Interviewer: What is the target?

Designer: An NYN domain-containing protein from Vibrio, possibly just one domain of it. The site is an exposed strand flanked by helices, largely hydrophobic with charged residues around its rim.

Interviewer: The target sequence is: MDSTLNFAVLVDGENAQPSKYQDILREVSQKGNIASKWVYADWTNPTHKSWKDIMLETSSAPKQQFHHCKDAADHALIMDAIELICTSDKINAMCIVSSDGGFAGLAQRN

The starting design, an 87-residue minibinder, is: PPSIEQTVLAAASQPGYRLEAARRRRGGNSFLLVRFRRDPDFDRAQAARARRAFLENPALFAAGEVPERDDDGRFRPVPADEFRFRQ

How do they meet?

Designer: The binder's second strand pairs with the target's strand through backbone hydrogen bonds to Asn92, Met94 and Ile96. Its first helix lies against the target's Ile78, Ile82, Ile85 and Phe103. All the structures and binding outcomes here come from computation, not measurement.

Interviewer: Take S30G+E68V. The binder's loop residue Ser30 touches the target's Asp100 and Phe103 and has a backbone bond to Ser98. Glu68, in the third strand, has no steady partner.

Designer: This variant is a far better predicted binder, and it becomes the baseline. Gly30 keeps only the backbone bond, Val68 stays off the target, and the pose shifts, bringing binder Ile4 onto target Ile96 and binder Arg24 to target Asp100. Glycine may let the loop settle more comfortably, though neither substitution is isolated.

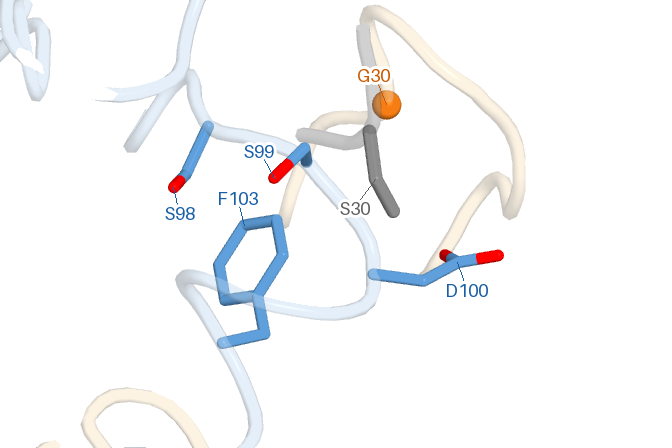
S30G near target Ser98, Asp100 and Phe103, with the old side chain gray, the new orange and target residues blue. These views use one predicted model apiece and draw its polar contacts as dashes; a bond that most other predictions lack is treated as absent in the text.

Interviewer: What about A10D+P58V? These sit in the binder's first and second helices, neither in steady contact.

Designer: It ranks far worse. Val58 reaches target Ala72, but the pose shifts and those new Ile4 and Arg24 contacts disappear. Aspartate, a poor helix former, may unsettle the first helix.

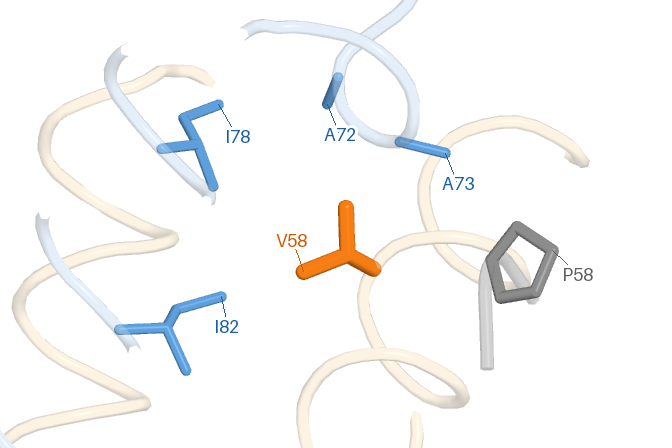
P58V near target Ala72 and Ile78, with the old binder laid onto the new pose.

Interviewer: And S13R+A80L? The binder's Ser13 in the first helix and Ala80 in a loop also lack steady partners.

Designer: The variant is predicted to bind much worse. Neither new side chain engages the target. Some binder contacts with target Cys86 and Thr87 rearrange, but that offers no clear explanation.

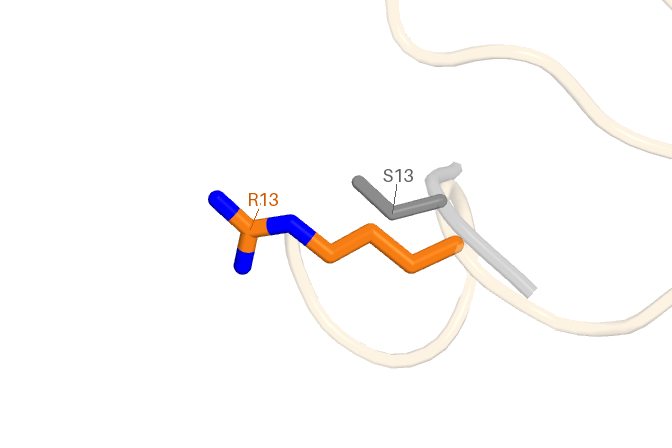
S13R, with no target residue close enough to draw.

Interviewer: In A12I+F31M, the binder's helical Ala12 grazes target Ile85, while Phe31 on the pairing strand lies against target Ile24, Cys95 and Val97.

Designer: That is far inferior by the score. Ile12 rests against Ile85, but Met31 loses Val97. A flexible methionine may fill this hydrophobic patch less well than a ring, or the bulkier isoleucine may displace the helix.

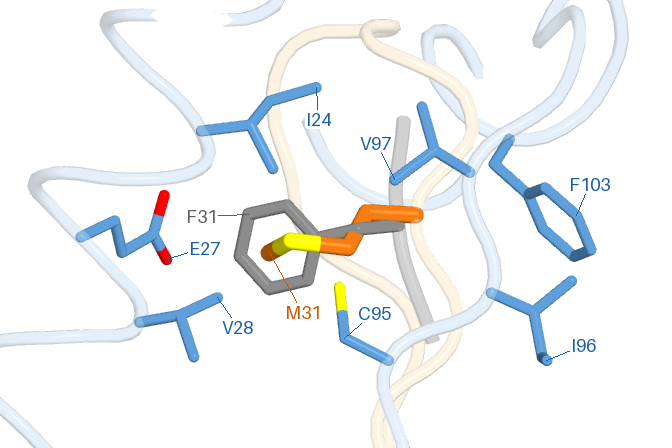
F31M beside target Ile24, Cys95 and Val97.

Interviewer: How does A11L+A62G fare? Binder Ala11, in the first helix, touches target Ile85; loop residue Ala62 has no steady contact.

Designer: It is a much poorer predicted binder. Leu11 adds target Ile82, yet the pose shifts and binder Arg24 leaves target Asp100. Leucine may wedge the helices apart, and Gly62, still without a partner, may loosen its loop.

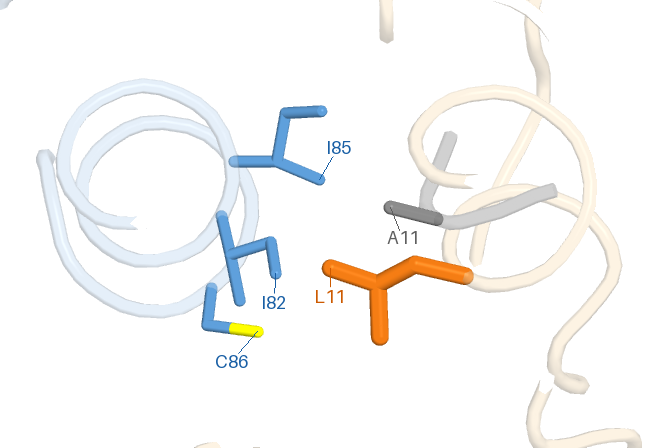
A11L beside target Ile82, Ile85 and Cys86.

Interviewer: Consider R26P+F31L. Binder Arg26, in a loop, forms a salt bridge with target Asp100, and Phe31 covers Ile24, Cys95 and Val97.

Designer: Together they are predicted to destabilize the complex severely. No reliable placement emerges, so new contacts can't be read. Proline removes the charge and constrains the loop, while leucine offers less surface than the ring; either could contribute.

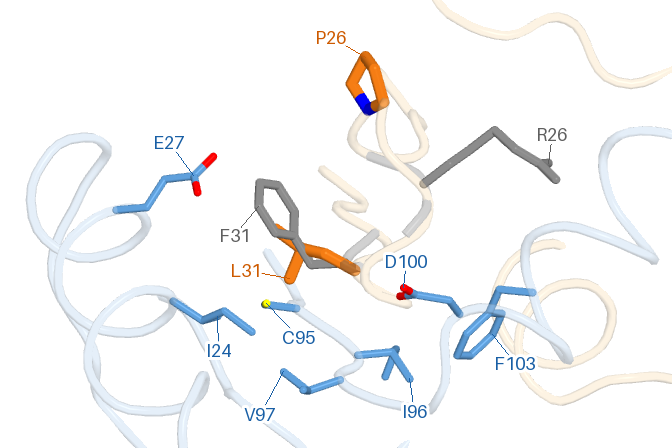
F31L and R26P with target Ile24, Cys95, Val97 and Asp100.

Interviewer: What of S3H+R35M? The binder's Ser3, just before the first helix, touches target Ala104, and Arg35 on the pairing strand touches target Leu5.

Designer: It ranks much worse and adopts a different pose. His3 meets target Asp71, and Met35 meets target Phe7 and Lys31. With the whole binder repositioned, the cause is hard to assign.

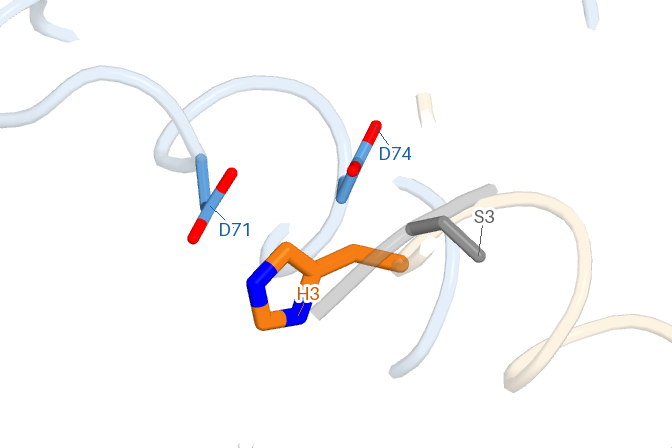
S3H near target Asp71 and Asp74, with the old binder laid onto the new pose.

Interviewer: Then G28A+P58V. Binder loop residue Gly28 brushes target Asn15, Ser98 and Ser99, and Pro58 has no steady partner.

Designer: This variant is predicted to bind better, so both substitutions join the baseline. Ala28 lightly touches target Gln17 and Lys20, Val58 grazes target Ala72, and binder Pro1 gains target Leu106. Such modest contacts suggest an effect on the binder's shape, perhaps a stiffer loop or a more regular helix. P58V appears here too, which makes A10D the likelier cause of the earlier drop.

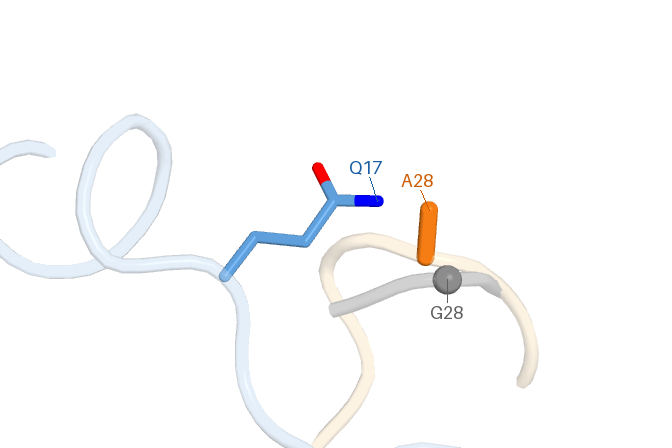
G28A beside target Gln17.

Interviewer: L32Q+F36T alters the pairing strand. Binder Leu32 lies against target Ile96 and Phe103, and Phe36 against Ile85, Ile91, Asn92 and Ala93. Both also make backbone bonds.

Designer: By the score it is far inferior, and its position on the target is uncertain. Polar side chains probably suit these hydrophobic surfaces poorly, since burying them costs their hydrogen bonds to water.

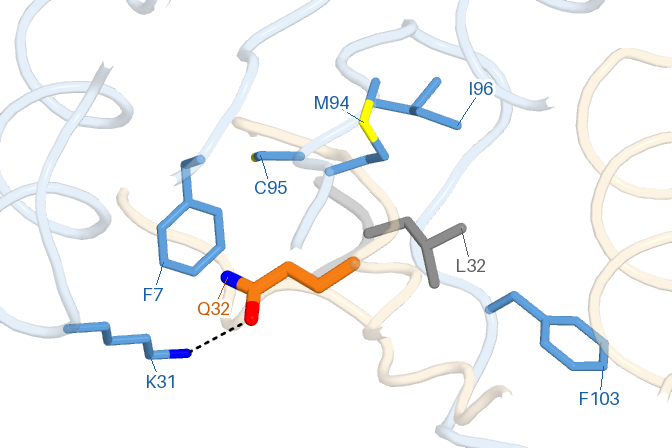
L32Q with target Cys95, Ile96 and Phe103.

Interviewer: And V8P+N29F? Binder Val8, in the first helix, contacts target Ile85 and Ile96, while loop residue Asn29 touches target Lys20.

Designer: It is predicted to bind far worse. Phe29 adds target Ile24, but Pro8 has no steady contact, and in the shifted pose binder Ile4 loses target Ile78 and Ile96. Proline cannot donate a backbone hydrogen bond and likely distorts the helix.

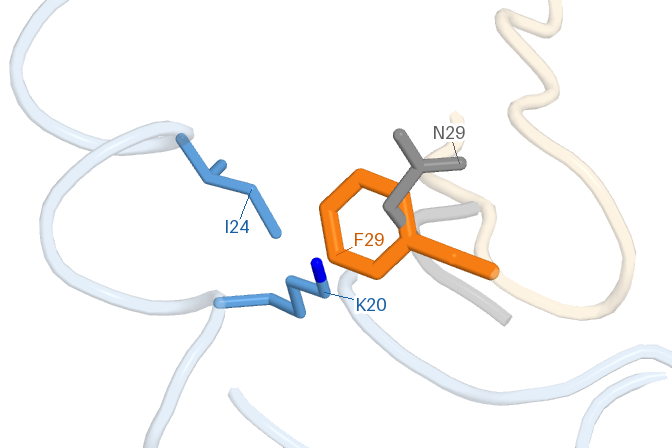
N29F beside target Lys20 and Ile24.

Interviewer: In F36A+R38Y, binder Phe36 starts against target Ile85 and Ile91, and Arg38, further along the strand, has a salt bridge to target Asp89.

Designer: This is a far poorer predicted binder, with no trustworthy pose. Alanine would leave the hydrophobic patch uncovered, and tyrosine cannot supply the positive charge.

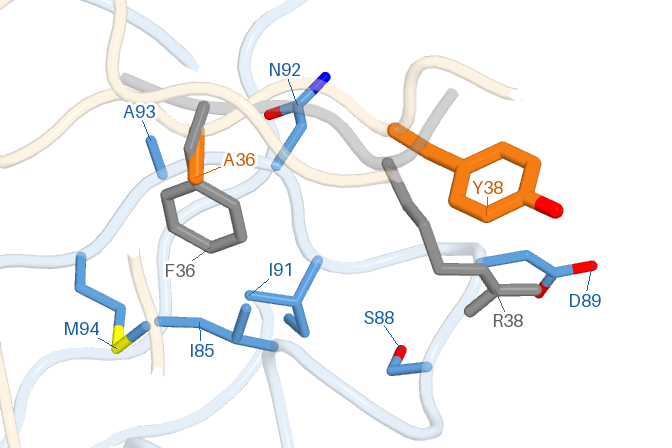
F36A and R38Y with target Ile85, Asp89 and Ile91.

Interviewer: What about F36I+R44T? Along with Phe36 on that patch, it replaces binder Arg44 in the second helix, another partner of target Asp89.

Designer: The variant ranks far worse. Ile36 keeps target Ile85 and the backbone bond to Asn92 but loses Ile91 and Ala93, and Thr44 has no steady contact. Hydrophobicity without the ring's reach may be insufficient.

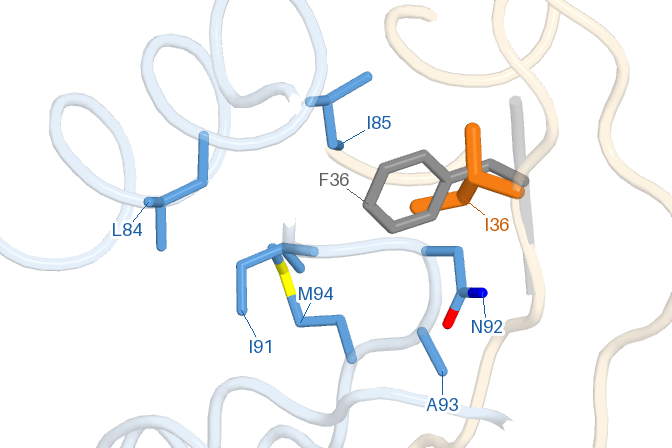
F36I with target Ile85, Ile91, Asn92 and Ala93.

Interviewer: F36I+A63L replaces the same ring, together with binder loop residue Ala63, which skims target Ala107.

Designer: It is predicted to destabilize the complex greatly, and the binder finds no dependable placement. A large drop with different companion substitutions points toward F36I, though Leu63 could add crowding.

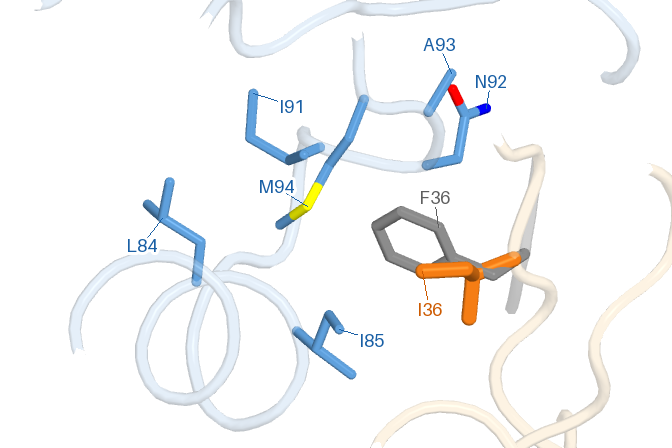
F36I near target Leu84, Ile85 and Ile91.

Interviewer: How about I4Q+R24Y? Binder Ile4, in the first helix, contacts target Ile78, Ile96 and Phe103. Arg24, in the first strand, touches Phe103 and pairs with Asp100.

Designer: That variant is much inferior by the score. Gln4 touches target Leu77 and Ile78 but loses Ile96 and Phe103. Tyr24 keeps Phe103 and hydrogen-bonds to Asp100, without the salt bridge. Both hydrophobic burial and charge pairing probably suffer.

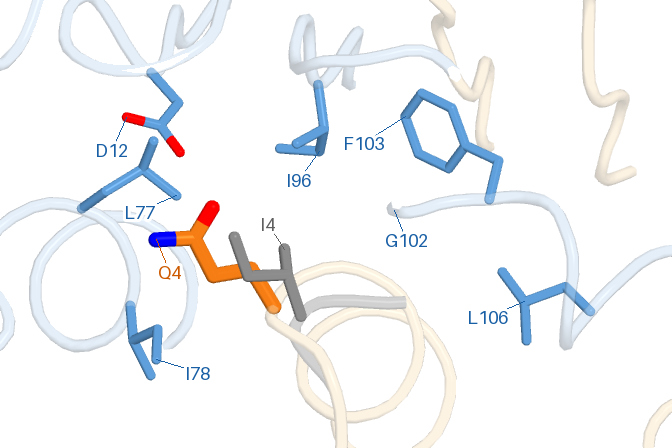
I4Q with target Leu77, Ile78, Ile96 and Phe103.

Interviewer: Take A28G+R38P. Binder Ala28 lightly touches target Gln17 and Lys20, and Arg38 pairs with target Asp89.

Designer: It is predicted to bind much worse, and the pose is unresolved. Earlier baselines dock with Gly28, so I suspect Pro38, which removes the charge and may disrupt the strand.

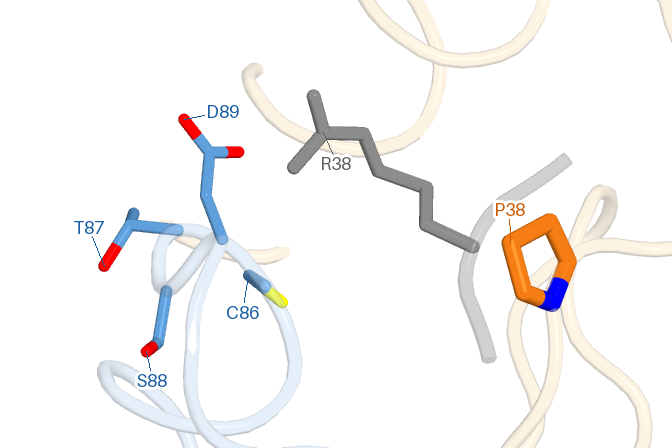
R38P near target Cys86, Ser88 and Asp89.

Interviewer: And P1Y+R38F? The binder's terminal Pro1 rests against target Leu106, and Arg38 again starts out paired with Asp89.

Designer: This one ranks far worse. Tyr1 spreads across target Asp71, Leu106 and Ala107, but Phe38 has no steady contact. Every variant replacing Arg38 drops sharply, suggesting that its charge matters, although each carries another substitution.

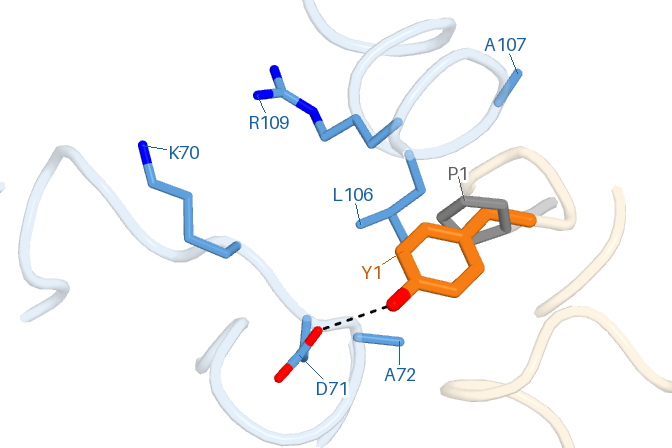
P1Y with target Asp71, Leu106 and Ala107.

Interviewer: In R26L+V58P, binder Arg26 now only brushes target Asp100, and Val58 grazes target Ala72.

Designer: It is a much poorer predicted binder. The pose shifts, Leu26 lies against target Asp23 and Ile24, and Pro58 has no steady contact. Leucine may draw the loop elsewhere, and restoring proline may undo a benefit in the second helix.

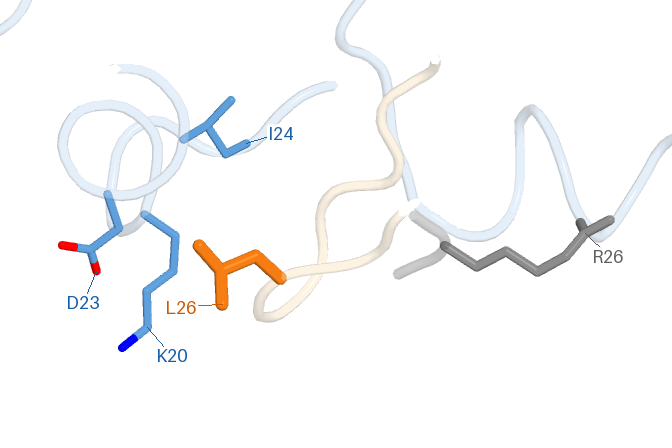
R26L near target Asp23 and Ile24, with the old binder laid onto the new pose.

Interviewer: What about A28L+R44K? Binder Ala28 skims target Gln17 and Lys20, and Arg44 has its salt bridge to target Asp89.

Designer: It ranks about the same, so the baseline stays. Leu28 makes only light contacts, now including target Ser98, and Lys44 merely brushes Asp89. Position 28 seems to have room, and Arg44's bridge may be dispensable while binder Arg38 keeps its own.

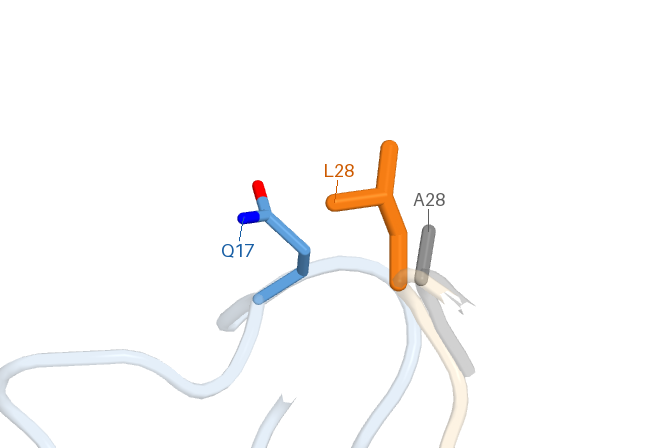
A28L beside target Gln17.

Interviewer: F31M+F36L replaces both rings on the pairing strand. Binder Phe31 contacts target Ile24 and Cys95, and Phe36 covers Ile85, Ile91, Asn92 and Ala93.

Designer: The variant is predicted to bind far worse. Met31 trades Ile24 for target Glu27, and Leu36 loses Ile91 and Ala93 while keeping its backbone bond. As with isoleucine, an aliphatic side chain seems unable to span that patch.

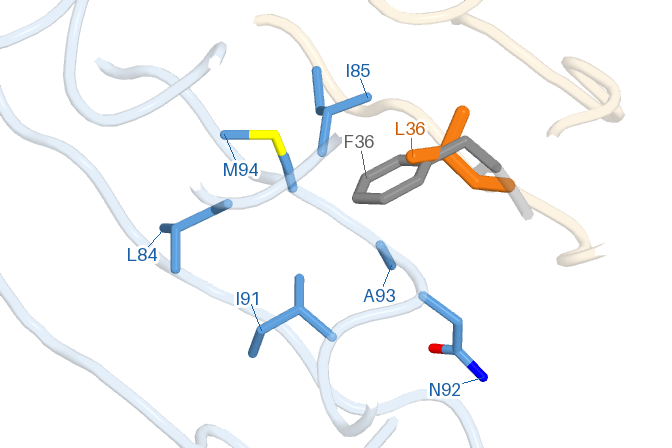
F36L with target Ile85, Ile91, Asn92 and Ala93.

Interviewer: Which design is best overall?

Designer: The one carrying G28A+S30G+P58V+E68V. It ranks far better than the start, and its predicted interface is confident. Its sequence is: PPSIEQTVLAAASQPGYRLEAARRRRGANGFLLVRFRRDPDFDRAQAARARRAFLENVALFAAGEVPVRDDDGRFRPVPADEFRFRQ

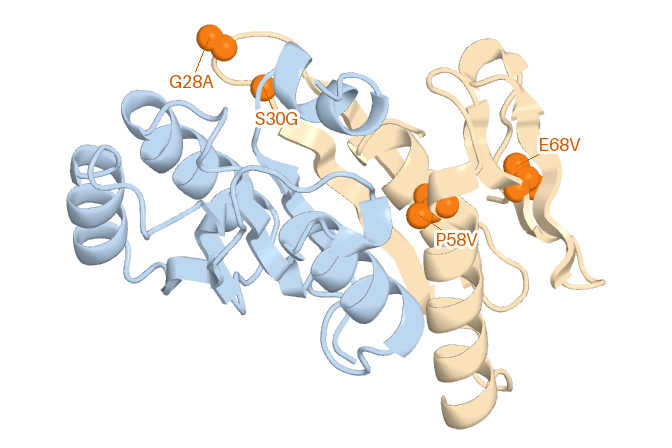
The final complex, with the target pale blue, the binder pale orange and side chains differing from the start as orange spheres.

Interviewer: So what does this target want from a binder?

Designer: The predictions favor a strand whose residues 32, 34 and 36 make backbone bonds to the target's Ile96, Met94 and Asn92. They favor phenylalanine at binder position 36, spanning target Ile85, Ile91 and Ala93, and at 31, against target Ile24 and Cys95. Binder Ile4, Val8 and Leu32 supply hydrophobic cover around target Ile96, with a small Ala11 beside target Ile85. At the rim, binder Arg38 and Arg24 meet target Asp89 and Asp100. The best design also has Gly30 and Ala28 in the loop before the pairing strand, plus Val58 and Val68.

The predictions disfavor polar residues on the hydrophobic patches, smaller replacements for the rings, losing those rim charges, and proline within the contacting helix or strand. Added bulk that gains a contact does not reliably improve the ranking. Because substitutions come in pairs, the evidence is firmest where different variants agree, at binder positions 31, 36 and 38.